# Editing a minibinder against the tail tube protein gp19

A tryptophan on a helix, close to the edge of a β-strand, marked the binding site on phage tail tube protein gp19 from Halobacteria. The target sequence used here may represent one domain of that protein. Every structure and binding effect described below was predicted by computation, and none was measured.

Target sequence: MTAAGSDPYGAHRFRVRCDALPKLGLSEVRGLSVAVESPTRDESEPEPRRPDAGGRGRRRRKRSGPRPRPRPRSPSRRETSSPPLELRRGVTDDRSLWAWFRAWVDGETTPQDVRICLLDATGEPVRGWVCRAATPVRWTGPHLVADAAAVATESLELTHEGIDAVTDLDECAD

Starting minibinder, 66 residues: MPENLELLYLEIDAAPSEDPNTYRGIAYFYDYEKDKEVSYYGFIDKKAEEPKLVGIYRGDEVIRFN

In the starting model, the binder's first strand paired with the target through backbone hydrogen bonds, from Leu10 to Gly141, Ile12 to Trp139 and Ala14 to Val137. The helical tryptophan, target Trp98, lay against binder Ile12, Tyr23 and Pro51. In each trial, a script edited the best design so far, called the incumbent, and the variant was compared with it.

## 1. Binder positions 6, 13 and 51

Of the incumbent and the p.Glu6Phe + p.Asp13Trp + p.Pro51Met variant, the better predicted binder was the incumbent. On the first strand, Phe6 gained contact with target Leu144, and Trp13 packed against target Arg138, whose salt bridge passed from binder Asp13 to Glu11. Met51 kept proline's tryptophan contacts, but the neighbouring loop residues lost a hydrogen bond to target Trp98 and packing against Arg95. Removing the rigid proline may have loosened this loop, although no edit was isolated.

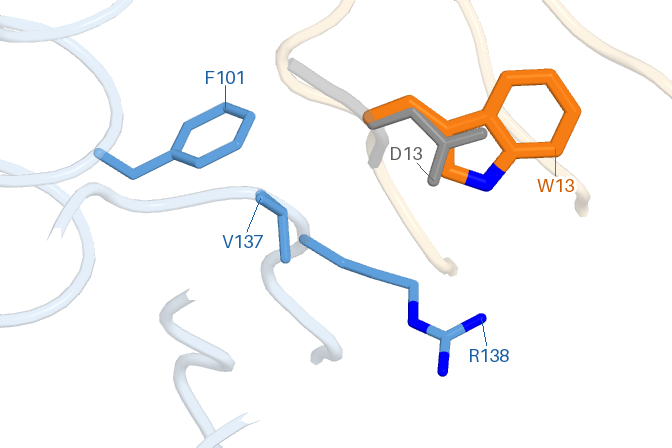
The p.Asp13Trp edit, with the old side chain in gray, the new one in orange, and target Phe101, Val137 and Arg138 in blue. Only one of the repeated predictions is pictured each time, with dashes for its possible hydrogen bonds; some don't hold up in repeat predictions, and the text doesn't count them.

## 2. Binder positions 7, 14 and 48

When the binder took on p.Leu7Phe + p.Ala14Gly + p.Ala48Thr, its predicted engagement was severely impaired. No reliable bound arrangement emerged. Ala14, just beyond the first strand, had packed against target Phe101 and Val137, while the loop backbone at Ala48 had bonded to target Arg102. Glycine removes a methyl group and adds flexibility, a plausible but unproven contributor.

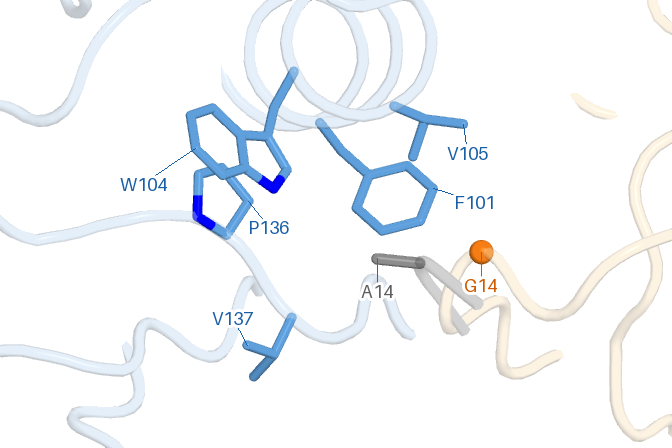
The p.Ala14Gly edit beside target Phe101, Trp104, Val105, Pro136 and Val137.

## 3. Binder position 7

Put simply, p.Leu7Phe alone made the modelled binder stick less tightly. Leucine had made no stable target contact, whereas phenylalanine reached target Leu144, and binder Tyr23 gained a hydrogen bond to target Asp106. These gains did not explain the decline, which was smaller than in trial 2.

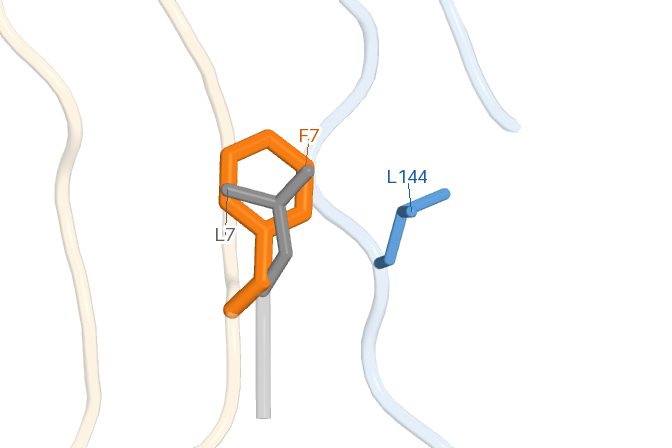
The p.Leu7Phe edit beside target Leu144.

## 4. Binder positions 8, 23 and 51

Between the incumbent and p.Leu8Val + p.Tyr23Phe + p.Pro51Met, the prediction favored the incumbent by a wide margin. The variant could not be placed on the target with confidence. Leu8 had only grazed the target, but Tyr23, on the second strand, had covered target Trp98, Phe101, Arg102 and Val105. Losing its hydroxyl or the loop proline could have mattered, but the effects were inseparable.

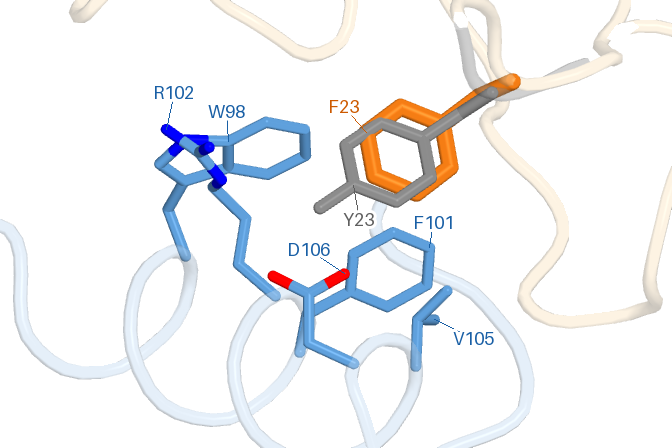
The p.Tyr23Phe edit beside target Trp98, Phe101, Arg102, Val105 and Asp106.

## 5. Binder positions 8, 13 and 49

With p.Leu8Gln + p.Asp13Glu + p.Glu49Asp, computed engagement was preserved. Gln8 formed a backbone hydrogen bond with target Leu144, while Glu13 lacked aspartate's salt bridge to target Arg138. In the loop, Asp49 exchanged a backbone bond to target Trp98 for a salt bridge with Arg102. Gains and losses may have cancelled, and the incumbent was retained.

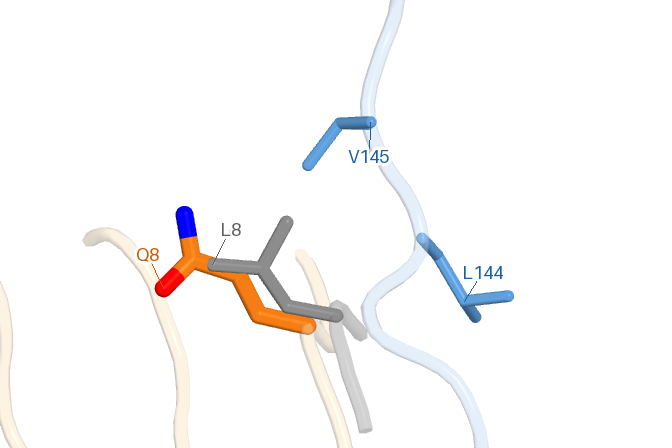
The p.Leu8Gln edit beside target Leu144 and Val145.

## 6. Binder positions 7, 8 and 49

The combination p.Leu7Asn + p.Leu8Pro + p.Glu49Ser was predicted to make the binder stick far less tightly. Its position on the target was uncertain, so the fate of Glu49's bond to target Trp98 was unknown. Proline lacks an amide hydrogen and fits poorly in β-strands, making Pro8 a reasonable suspect.

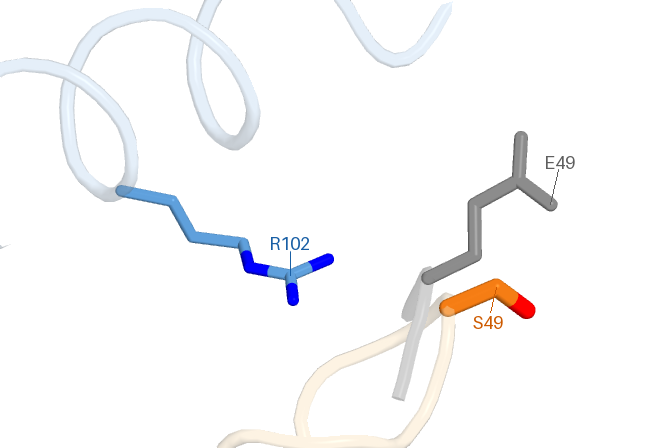
The p.Glu49Ser edit beside target Arg102.

## 7. Binder position 13

Of the incumbent and the p.Asp13Tyr variant, the better predicted binder was the variant, which became the new incumbent. Tyrosine replaced aspartate's salt bridge with packing against target Arg138, and binder Glu11 took over the charge pairing. The arginine thus had both a ring and a carboxylate as partners, which may have helped. Trp13 had produced the same arrangement in trial 1, where the other edits or its larger ring could have obscured any benefit.

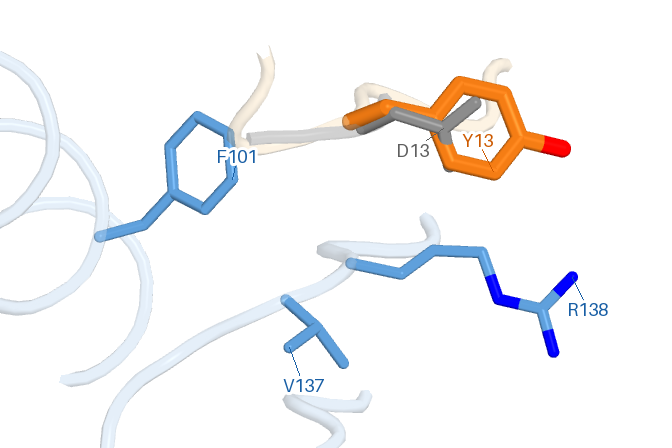
The p.Asp13Tyr edit beside target Phe101, Val137 and Arg138.

## 8. Binder position 26

When the binder took on p.Ile26Thr, its predicted engagement was enhanced, and the edit was carried forward. Neither residue at this second-strand position made steady contact with the target. Both are β-branched and suit strands, but the contacts offered no reason for threonine's advantage.

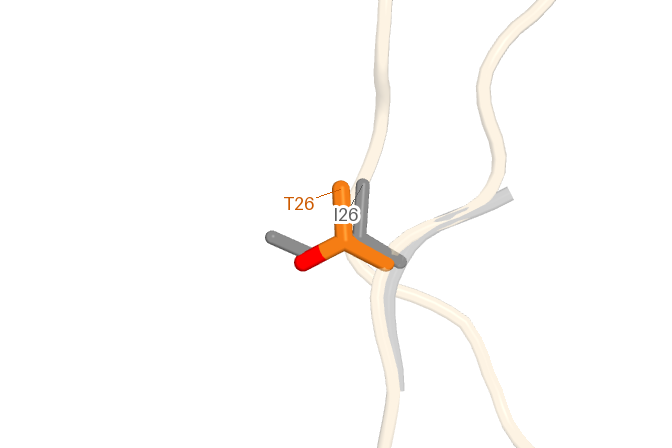
The p.Ile26Thr edit, with no target residue near enough to be drawn.

## 9. Binder positions 14, 52 and 57

Put simply, p.Ala14Ser + p.Lys52His + p.Tyr57Arg made the modelled binder stick more tightly, and all three edits were kept. Ser14 no longer packed against target Phe101, but retained alanine's contacts with Val137 and added a hydrogen bond to the backbone of Pro136. Positions 52, in a loop, and 57, on the fourth strand, lacked stable target contacts before and after. Binder Tyr23 gained packing against target Asp106, which lost a salt bridge with binder Lys46. Serine's hydroxyl offered the most direct explanation, but was never tested alone.

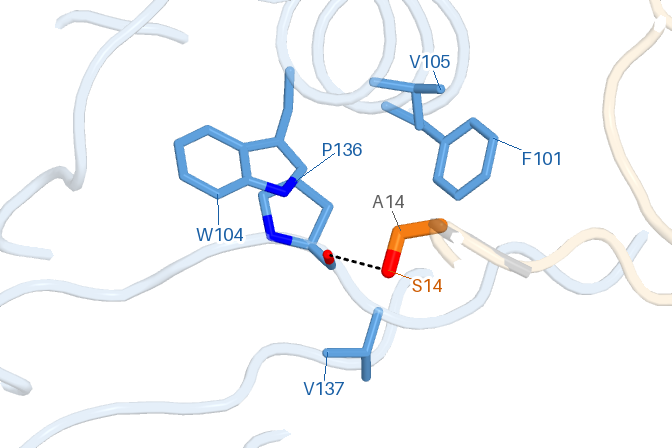
The p.Ala14Ser edit beside target Phe101, Trp104, Val105, Pro136 and Val137.

## 10. Binder position 46

Between the incumbent and the p.Lys46Arg variant, the prediction favored neither, so lysine stayed. It had only brushed target Arg102 and Asp106 from its loop, whereas arginine restored the salt bridge to Asp106. That ion pair evidently added little, perhaps because water competed for both charges.

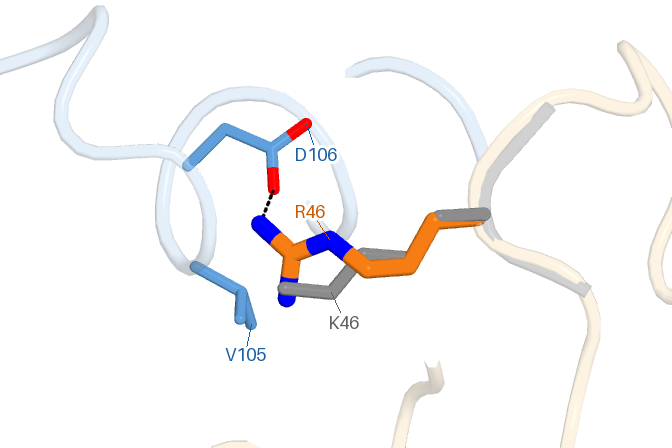
The p.Lys46Arg edit beside target Val105 and Asp106.

## 11. Binder position 8

With p.Leu8Ala, engagement was expected to be preserved, and the incumbent stood. By this stage Leu8 formed a backbone hydrogen bond with target Leu144, and alanine kept it. The position appeared to contribute mainly through its main chain.

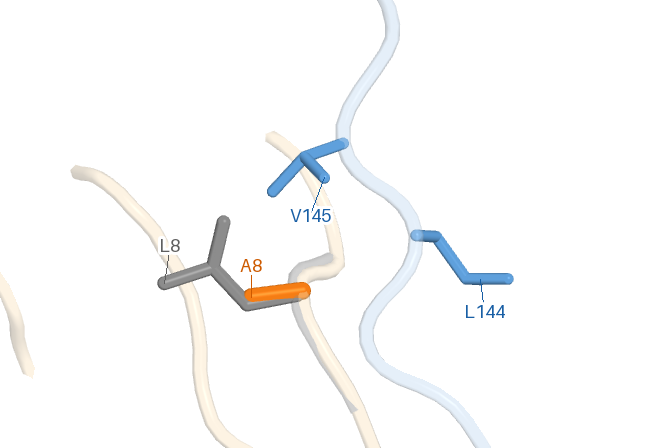
The p.Leu8Ala edit beside target Leu144 and Val145.

## 12. Binder positions 7, 46 and 49

The combination p.Leu7Trp + p.Lys46Gln + p.Glu49Ala made the binder stick much less tightly in the prediction. Trp7 packed against target Leu144, which leucine had only skimmed, and Gln46 remained as peripheral as lysine. Ala49 lost the backbone bond to target Trp98, and binder Tyr23 lost its packing against target Asp106. The aromatic at position 7 recalled trial 3, but the weakened helix contacts could also have contributed.

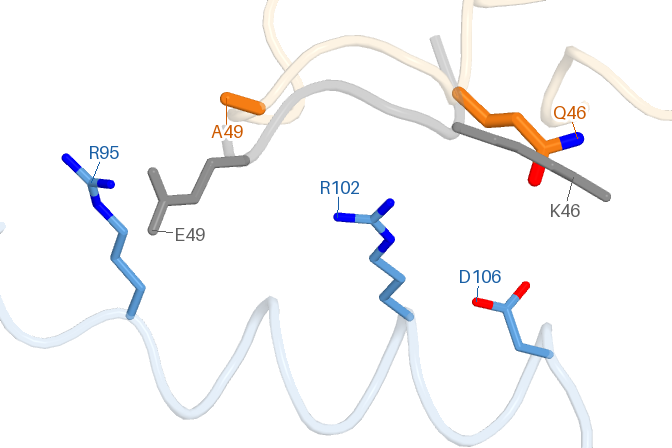
The p.Glu49Ala and p.Lys46Gln edits beside target Arg95, Arg102 and Asp106.

## 13. Binder position 12

Of the incumbent and the p.Ile12Phe variant, the incumbent was by far the better predicted binder. Phenylalanine kept isoleucine's backbone bond and its packing against target Trp98, Phe101 and Trp139, so the contacts alone did not explain the loss. A rigid ring may have fitted this aromatic cluster poorly compared with a compact, branched side chain.

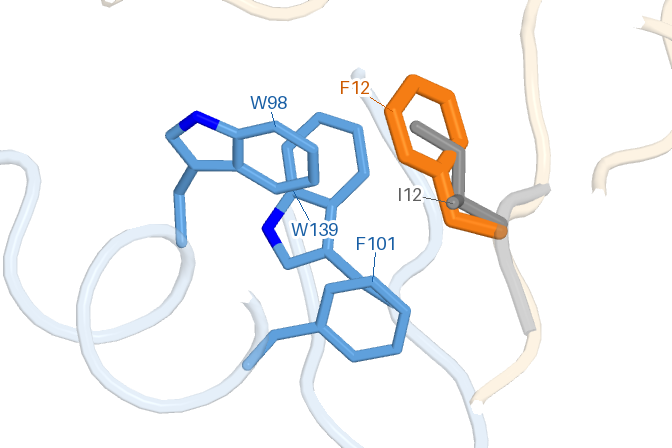
The p.Ile12Phe edit beside target Trp98, Phe101 and Trp139.

## 14. Binder positions 8, 13 and 38

When the binder took on p.Leu8Ser + p.Tyr13Glu + p.Val38Ile, its computed engagement was preserved, and the edits were not kept. Ser8 maintained the backbone bond to target Leu144, and third-strand position 38 remained without steady target contact. Glu13 replaced tyrosine's packing with a salt bridge to target Arg138, while binder Glu11 lost its own. In this combination, a ring at position 13 was dispensable.

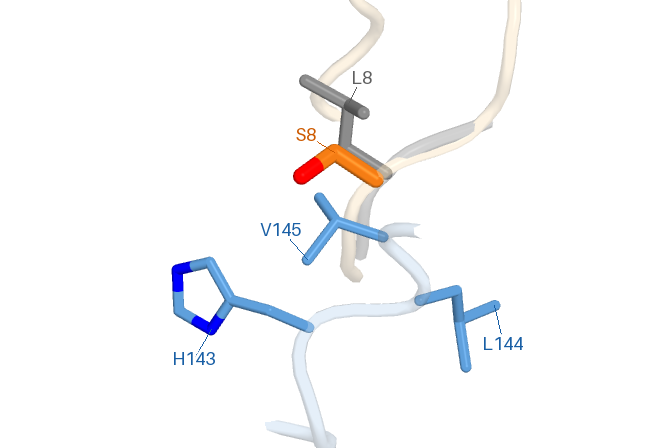
The p.Leu8Ser edit beside target His143, Leu144 and Val145.

## 15. Binder position 49

Put simply, p.Glu49Phe left the modelled binder sticking about as tightly as before, so glutamate remained. Phenylalanine retained the backbone bond to target Trp98 and added packing against Arg95. Neither the charge nor the ring seemed decisive here.

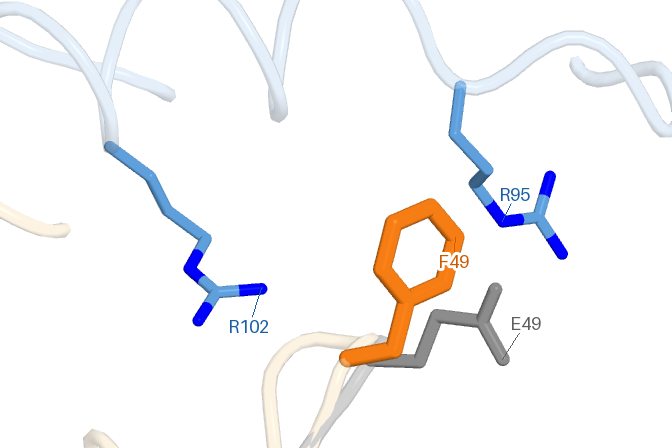
The p.Glu49Phe edit beside target Arg95 and Arg102.

## 16. Binder positions 9, 44 and 48

Between the incumbent and p.Tyr9His + p.Ile44Phe + p.Ala48Val, the prediction favored the incumbent. On the first strand, His9 gained a hydrogen bond to target His143 but lost tyrosine's packing against Thr140. On the third, Phe44 lost isoleucine's glancing contact with target Trp98. Val48 kept the backbone bond to target Arg102. Reduced packing may have outweighed the new bond, though no single edit could be blamed.

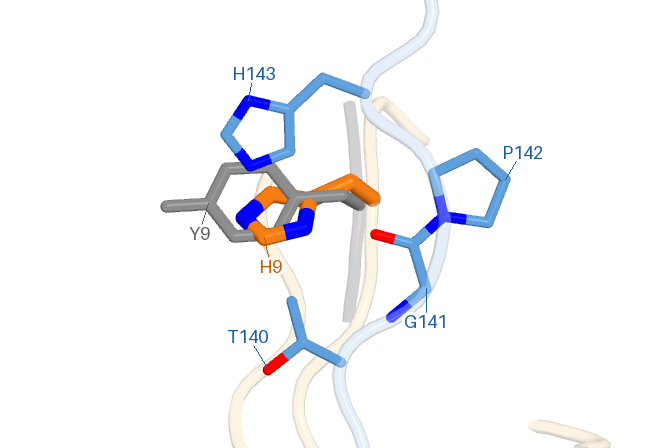
The p.Tyr9His edit beside target Thr140, Gly141, Pro142 and His143.

## 17. Binder position 11

With p.Glu11Arg, predicted engagement was preserved, and the incumbent was unchanged. Arginine replaced the salt bridge to target Arg138 with a nearby like charge, yet still packed against Arg138 and Thr140 and gained a hydrogen bond to the latter. That bond may have offset the repulsion.

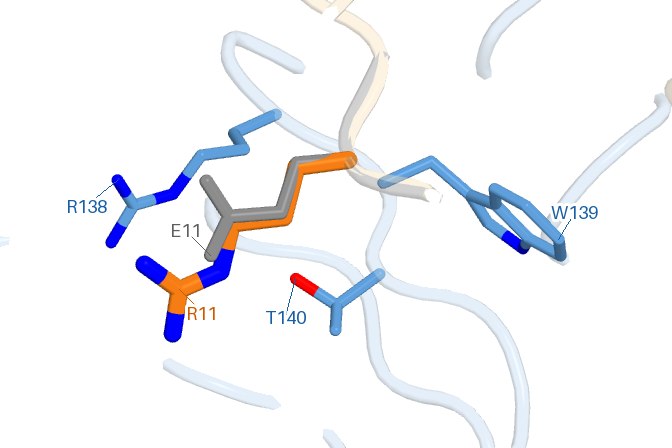
The p.Glu11Arg edit beside target Arg138, Trp139 and Thr140.

## The resulting design

The best design carried p.Asp13Tyr + p.Ala14Ser + p.Ile26Thr + p.Lys52His + p.Tyr57Arg. It was predicted to bind far better than the starting design, and its interface was modelled with confidence.

Final sequence: MPENLELLYLEIYSAPSEDPNTYRGTAYFYDYEKDKEVSYYGFIDKKAEEPHLVGIRRGDEVIRFN

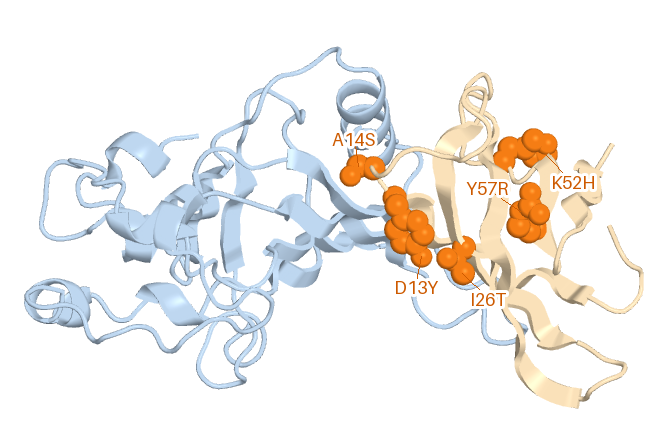
The whole final complex, with the target in pale blue, the binder in pale orange and the side chains that differ from the start as orange spheres.

## What the target wanted from a binder

The predictions favored a strand paired with target Val137, Trp139, Gly141 and Leu144 through the backbone of binder positions 14, 12, 10 and 8. Position 12 called for compact, hydrophobic isoleucine against target Trp98, Phe101 and Trp139. Tyrosine at 13 outperformed aspartate beside target Arg138, although glutamate was tolerated with other edits. Small, hydrogen-bonding serine at 14 belonged to a favored combination.

Binder Tyr9 covered target Thr140 and His143, Tyr23 lay against the helix, and the loop from Ala48 to Pro51 engaged target Arg102, Trp98, Arg95 and Trp139. Retaining both tyrosines and the proline was the cautious choice, although they were changed only in combinations. Binder positions 8, 11, 46 and 49 accepted substitutions, while threonine at 26 helped without an evident contact.

The clearest things to avoid were phenylalanine at binder positions 12 and 7. Tryptophan at 7, proline at 8 and glycine at 14 were suspect on weaker evidence. An added contact or salt bridge was not in itself enough to improve predicted binding.